# Designing a nanobody against HicA

The target was HicA from Enterobacterales.

Target sequence: MEIEYPNKESGCRRQKTLSDVFSRPINGSIKWSDIEALFTALGAEIHEREGSRIAVLLNGEKRIFHRPHPRPTTDKGAVNSIRIWLDSLGIKP

Starting nanobody, the binder (both chains numbered sequentially): DVQLVESGGGLVQPGGSLRLSCAASESIVSTTIIAWYRQGPGEQRELVAVITSAEYKRYADSVKGRFTISRDNAKNMVYLLMSNLRPEDTAVYYCNRINKEPWGQGTQVTVSS

Computed backbone of the complex, before any changes:
Amino acid sequence: MEIEYPNKESGCRRQKTLSDVFSRPINGSIKWSDIEALFTALGAEIHEREGSRIAVLLNGEKRIFHRPHPRPTTDKGAVNSIRIWLDSLGIKP
Amino acid sequence: DVQLVESGGGLVQPGGSLRLSCAASESIVSTTIIAWYRQGPGEQRELVAVITSAEYKRYADSVKGRFTISRDNAKNMVYLLMSNLRPEDTAVYYCNRINKEPWGQGTQVTVSS
Repeated sequence: MEIEYPNKESGCRRQKTLSDVFSRPINGSIKWSDIEALFTALGAEIHEREGSRIAVLLNGEKRIFHRPHPRPTTDKGAVNSIRIWLDSLGIKP
Repeated sequence: DVQLVESGGGLVQPGGSLRLSCAASESIVSTTIIAWYRQGPGEQRELVAVITSAEYKRYADSVKGRFTISRDNAKNMVYLLMSNLRPEDTAVYYCNRINKEPWGQGTQVTVSS
């Protein structure tokens, strides 16, 4: 399935992040800032909550995440959860 | 309850073009993912194209390079521009929010010489 992003330059980086989220074995080196940028590029709304929590709204569905601290990287459990969610929404690399 | 109504189908010759329209009964939610599907005779419904509110787009390999999905939020419309049509593109085409029910009646596209 061919994927198209509205901005070619940022689309290359978003495509890499999307591919990394779907990588086997699960990639534990993905920066959370790249995850948030991917969500925005997919059309999600990101809302700040208390305690470093964020709500991500996409396709009428909401997921709550904690920004990793002090590490900049996303734990493998969250990566896998995001992969499953995006796959369920028809979003794949 | 959002209703999506397909239109714009018809009979076209191979190599022809057709633009399908998907009209929403109310404003498309800014985070809603809309998809076009198709179902040929005796076949299962298959995903053809996906579009998000940020215009992230994804196409089935069978239509890539020939079909273009687009949206116009001001008019509550999603479109599927089909170019270089082939007989195997013959199907009833549906638009829907991804993973949602119910389905509309669809619009018939027939590609025949």

All the structures and changes in binding that follow were computed, and none was measured.

## 1. S30K, S53K and A54S

The first mutant combined S30K in the binder's CDR1 with S53K and A54S in CDR2, and it was inferior to the starting design by the score. Binder S30 had made a hydrogen bond to target E45, whereas lysine only rested against that residue. Binder S53 had bonded to the backbone of target G43, and its lysine found no steady partner. Position 54 grazed the target either way. Trading two short polar side chains for long, flexible ones may have been the cost, though we could not separate the three replacements.

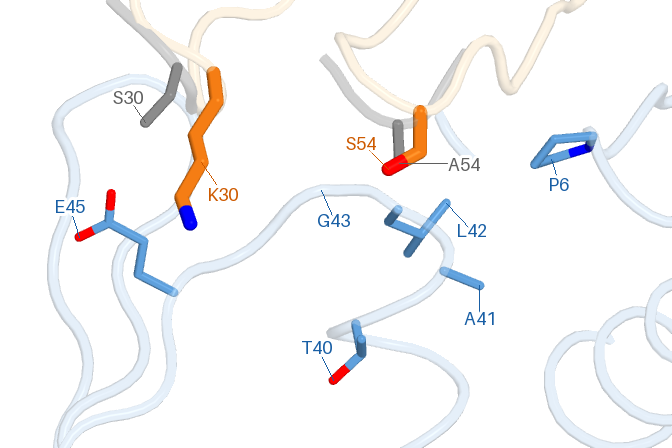
A54S and S30K near target L42, G43 and E45, with old side chains in gray, new ones in orange and target residues in blue. Only one of the repeated predictions is pictured each time, with dashes for its possible hydrogen bonds; the text goes by what most predictions agree on, which may be fewer bonds.

## 2. T52R, R58K and N99Y

Next came T52R and R58K in CDR2, with N99Y in CDR3. By the score, this mutant was far inferior to the starting design, and it could not be placed reliably on HicA. All three original residues had made hydrogen bonds to the target's backbone: binder T52 at L42, R58 at G90 and N99 at S88. Such bonds depend on reach and angle, so changing all three side chains plausibly disturbed the fit, but no single culprit could be identified.

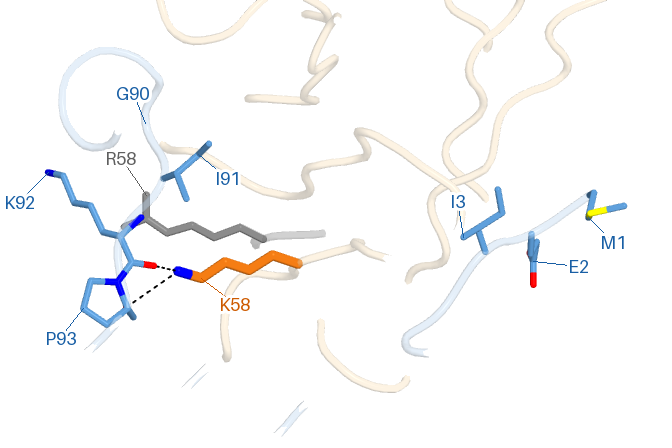
R58K with target M1, I3, G90 and K92.

## 3. R58Q

On its own, R58Q gave a mutant that the score judged inferior. The binder's arginine had lain against target M1, I3 and K92, with its positive charge close to that of K92. Glutamine removed this like-charge pairing and kept the packing on M1 and I3. But it stopped packing on K92, and its hydrogen bond went to the target backbone at K92 instead of G90. Relieving a possible repulsion was evidently not enough, and we stayed with the starting design.

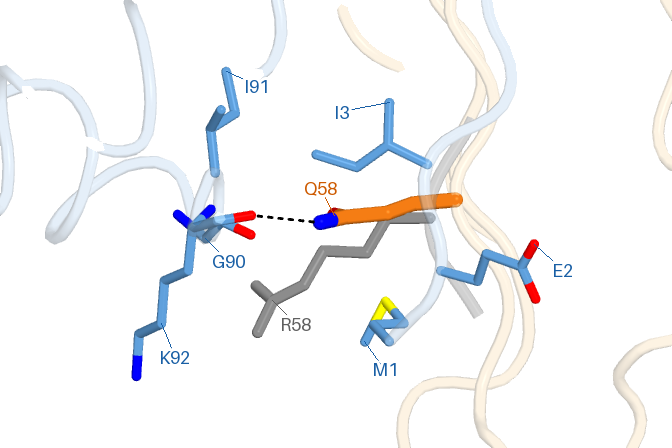
R58Q with target M1, I3, G90 and K92.

## 4. S30L, Y56D and R58T

S30L, Y56D and R58T together were far inferior by the score, and no dependable model of the complex emerged. Consider what binder Y56, in CDR2, had been doing. It covered a largely hydrophobic patch formed by target I3, Y5, L42 and I91, and it bonded to the backbone of target K92. A charged aspartate would be expected to suit that patch poorly. However, leucine could not make S30's hydrogen bond to target E45, and position 58 changed too, so the blame remained open.

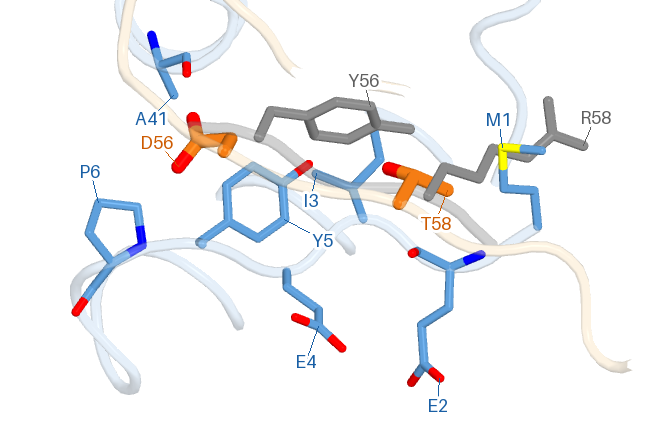
Y56D and R58T with target M1, I3, Y5 and P6.

## 5. Y56L

With Y56L alone, the score was about level with that of the starting design. Leucine still covered target I3, Y5 and L42, while giving up target I91 and the bond to K92. Elsewhere, binder T52 lost its hydrogen bond, but binder T31 bonded to target N59, binder E55 met target P6, and binder K100 formed a salt bridge with target E61. An aromatic ring therefore seemed dispensable at position 56, although the leucine was not kept.

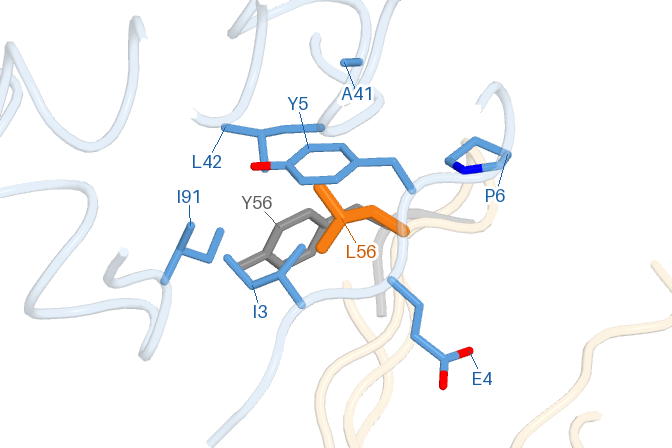
Y56L with target I3, Y5, L42 and I91.

## 6. Y56G

What about Y56G? That mutant was far inferior by the score, and its position on the target was uncertain. Glycine has no side chain to cover the patch around target Y5 and L42, and it also makes a loop more flexible. Set beside the leucine result, this suggested that binder position 56 needed some hydrophobic bulk.

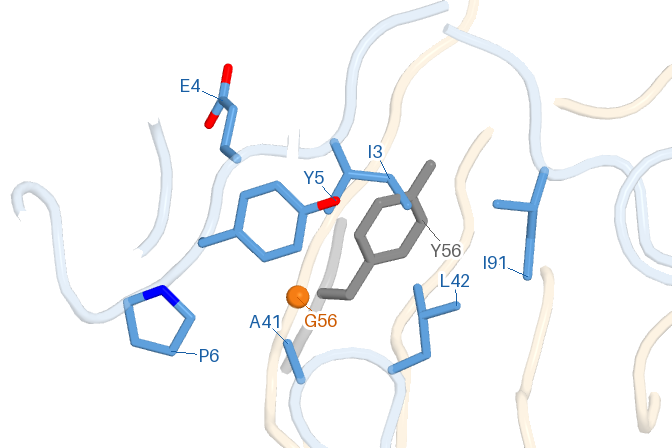
Y56G with target I3, Y5, L42 and I91.

## 7. E55Y

One residue earlier in CDR2, E55Y proved superior by the score and became the best design so far. The binder's glutamate had only brushed target E4 and P6, and the tyrosine only brushed E4, so the contacts did not explain the gain. Removing a negative charge near the acidic E4 might have helped, but that was only a guess.

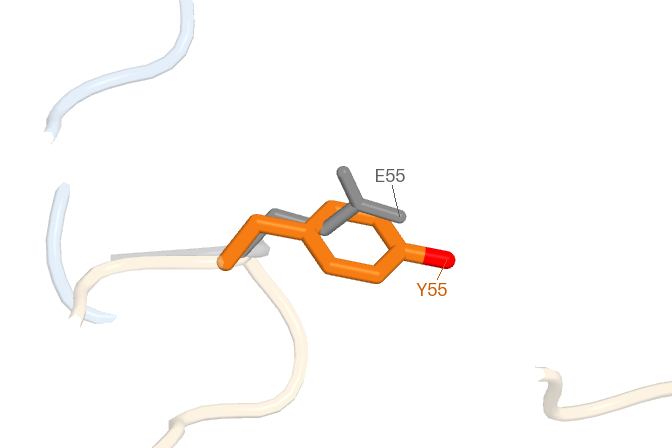
E55Y, with no target residue near enough to be drawn.

## 8. I33F

I33F, in CDR1, was far inferior by the score to the best design so far. Binder I33 had packed against target L58, N59 and L89, with its backbone bonded to N59. Phenylalanine kept all of that and reached target I91 as well, while binder A54 settled against target L42. Meanwhile, binder S30 lost its bond to target E45, and binder T31 left target A44 and E45. The larger ring may have shifted the loops in a way this sequence accommodated poorly, though the contacts alone did not account for so large a drop.

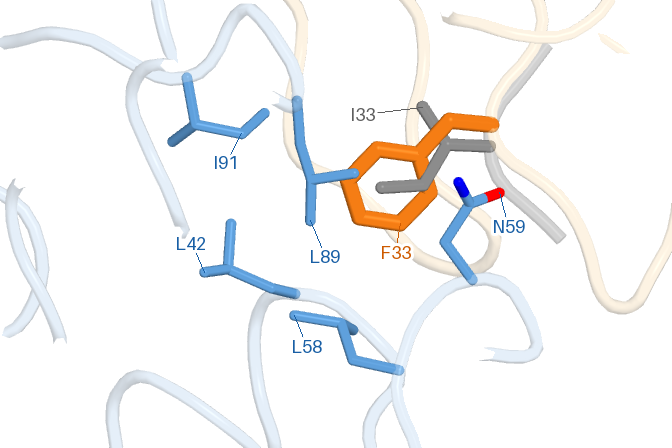
I33F with target L58, N59, L89 and I91.

## 9. K57A

The score hardly moved with K57A, in CDR2, and the replacement was not adopted. In the best design so far, binder K57 had packed against target E4, formed a salt bridge with it and made a backbone-to-backbone hydrogen bond. Alanine held none of these, and several other contacts rearranged, including a new bond from binder T31 to the backbone of target G60. The salt bridge apparently contributed little on balance, as is common for charge pairs exposed to water.

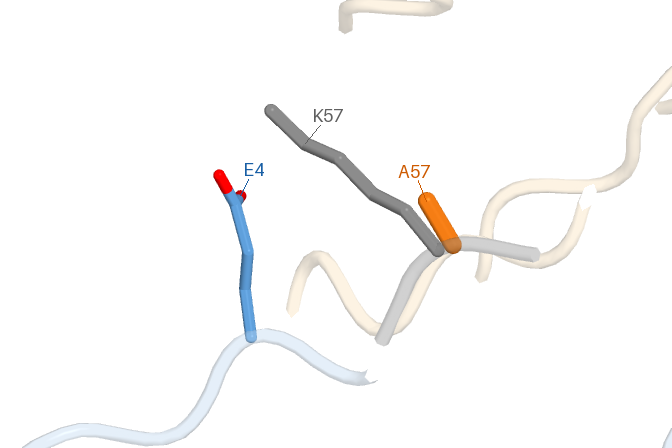
K57A beside target E4.

## 10. I33F, Y56V and K57A

Then I33F, Y56V and K57A arrived together. The combination was superior by the score, and all three joined E55Y in the best design so far.

Binder F33 again reached target I91. Binder V56 covered only target Y5 and L42, and binder A57 this time kept the backbone bond to target E4. Around them, binder T52 gained packing on target I91, A54 on target L42 and R58 on target I3.

Notice that binder S30 and T31 lost the same contacts as in mutant 8, so those losses were not decisive in themselves. Both F33 and the old Y56 reached target I91, and shrinking position 56 may have made room for the phenylalanine. Valine was never tested alone, so this remained an inference, but the value of F33 clearly depended on its company.

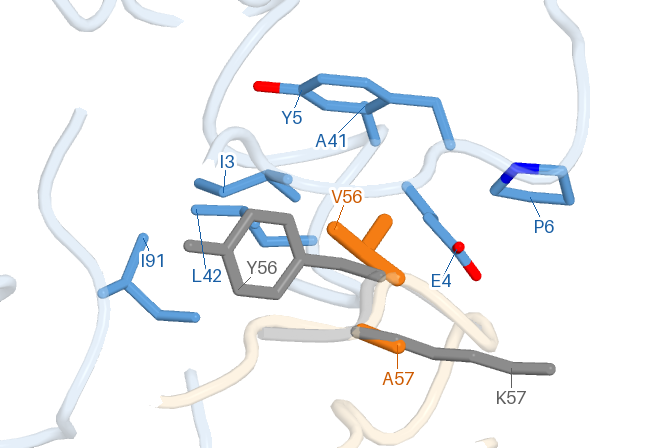
Y56V and K57A with target E4, Y5, L42 and I91.

## 11. A57F

A57F produced a mutant far inferior by the score to the best design so far. Phenylalanine kept the backbone bond to target E4 and added packing there, and binder K64 gained a salt bridge to target E2. Yet binder T52 no longer packed on target L42 and I91, and binder Y59 lost a hydrogen bond to target E4. Where flexible lysine and small alanine had been tolerated, a rigid ring may have nudged CDR2 off its hydrophobic seat.

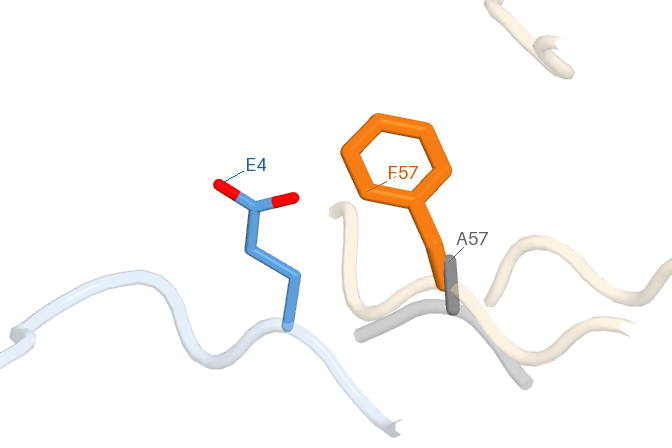
A57F beside target E4.

## 12. V50I and A54W

The CDR2 pair V50I and A54W also came out far inferior by the score, with no trustworthy arrangement of the two proteins. Binder V50 had only skimmed target L89, G90 and I91, while binder A54 sat directly against target L42. Tryptophan was a much greater enlargement than isoleucine, making crowding at position 54 the likelier explanation, though this pair could not establish it.

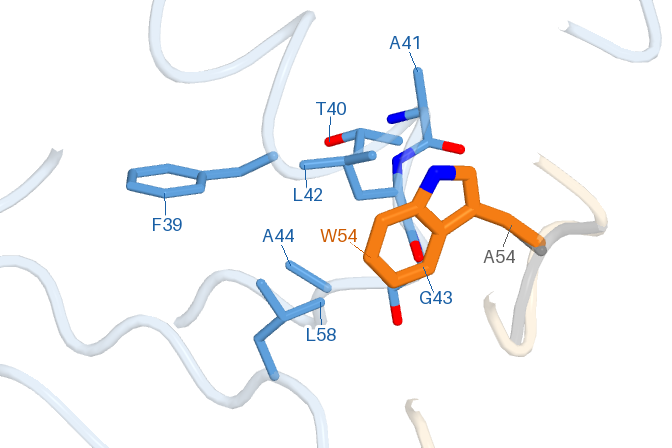
A54W, laid onto the earlier design's pose, with target T40, A41, L42 and G43.

## 13. A54Y

A54Y was tested alone, and the score again showed a far inferior mutant, whose binding position could not be resolved. This time the loss belonged to binder position 54. The alanine's methyl group had fitted against target L42, and there was probably too little space for an aromatic ring, which would fit the tryptophan result too.

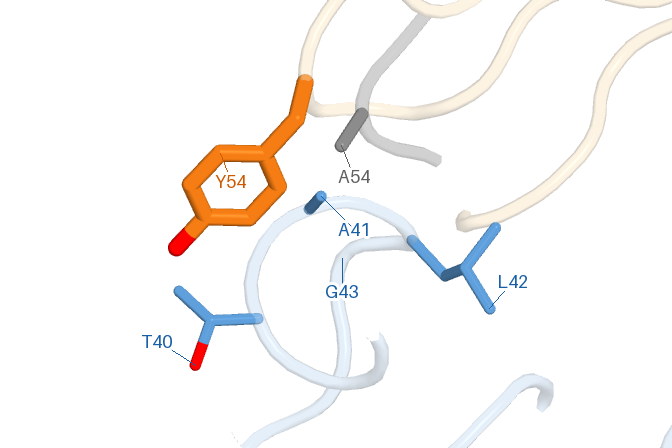
A54Y with target T40, A41, L42 and G43.

## 14. T52V, V56I and R58K

T52V, V56I and R58K, all in CDR2, made a mutant that was far inferior by the score and had no convincing modelled complex. These replacements looked conservative. But valine lacks the hydroxyl with which binder T52 presumably bonded to the backbone of target L42. Isoleucine added bulk where binder V56 met target Y5 and L42, and lysine changed the reach of binder R58 toward target K92. As in mutant 2, positions 52 and 58 changed together, so their effects stayed entangled.

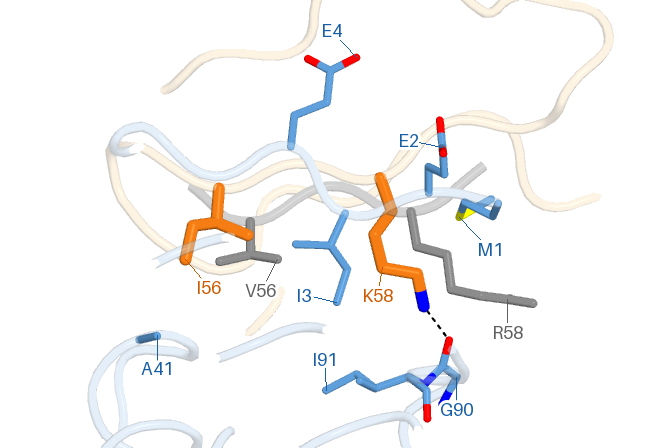
R58K and V56I with target M1, I3, G90 and I91.

## 15. T32S and R58A

T32S in CDR1, paired with R58A, was superior by the score, and both were carried into the best design so far. Binder position 32 barely met target N59 before or after. Alanine at binder position 58 gave up the arginine's packing on target M1, I3 and K92 and its bond to the K92 backbone. Binder V50 came to rest on target G90, while binder T52 left target I91.

Why would less contact help? Removing both bulk and a positive charge near target K92 may have let CDR2 settle more comfortably. Glutamine had removed the charge without benefit, but it was larger and was tried in a different sequence. The contribution of T32S could not be separated out.

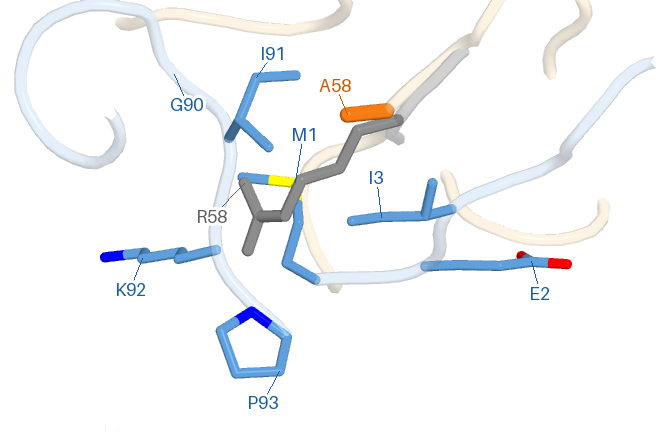
R58A with target M1, I3, G90 and K92.

## 16. T31H

T31H, in CDR1, left the score essentially unchanged and was not kept. By now binder T31 only grazed target N59 and G60, and histidine did the same. This position appeared to have moved to the fringe of the interface, where the side chain mattered little.

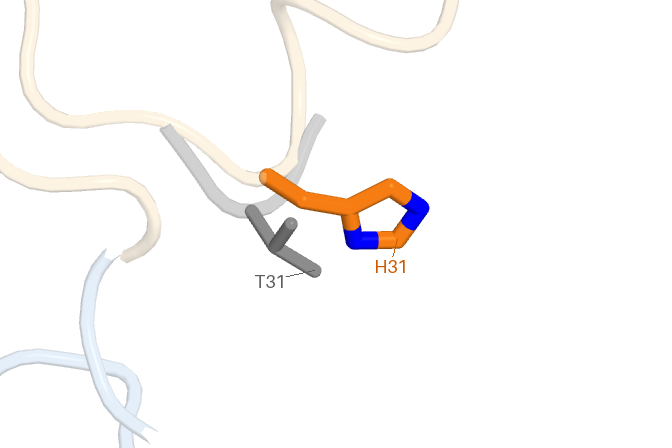
T31H, with no target residue close enough to appear.

## What the predictions favored for HicA

The best design overall was mutant 15, carrying T32S, I33F, E55Y, Y56V, K57A and R58A. It was far superior to the starting design by the score, and its interface was predicted with confidence.

Final nanobody: DVQLVESGGGLVQPGGSLRLSCAASESIVSTSFIAWYRQGPGEQRELVAVITSAYVAAYADSVKGRFTISRDNAKNMVYLLMSNLRPEDTAVYYCNRINKEPWGQGTQVTVSS

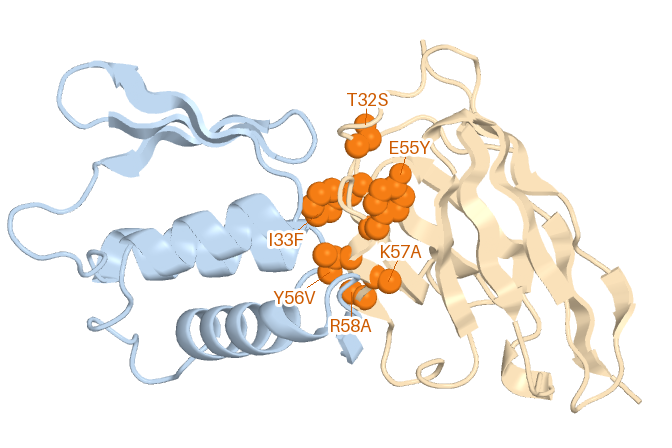
The whole final complex, with the target in pale blue, the binder in pale orange and side chains that differ from the start as orange spheres.

The predictions favored a snug hydrophobic center. Binder F33 covered target L58, L89 and I91 and bonded through its backbone to target N59, with binder I98 also on L89. The phenylalanine was favored only alongside valine at 56 and alanine at 57. Target L42 was met by binder T52, a small A54 and a medium-sized, hydrophobic V56, which also covered target Y5.

Hydrogen bonds framed that center. Binder A57 and Y59 paired backbone to backbone with target E4 and E2, while binder T52, D61 and N99 bonded to the target's backbone at L42, M1 and S88. These were worth preserving in the models. Tyrosine was preferred to glutamate at binder position 55, for unclear reasons, and alanine did well at 58 together with serine at 32.

The predictions argued against aromatic rings at binder positions 54 and 57 and glycine at 56, and, less certainly, against aspartate at 56 or replacing T52. Above all, they favored side chains that fitted together, even at the price of some individual contacts.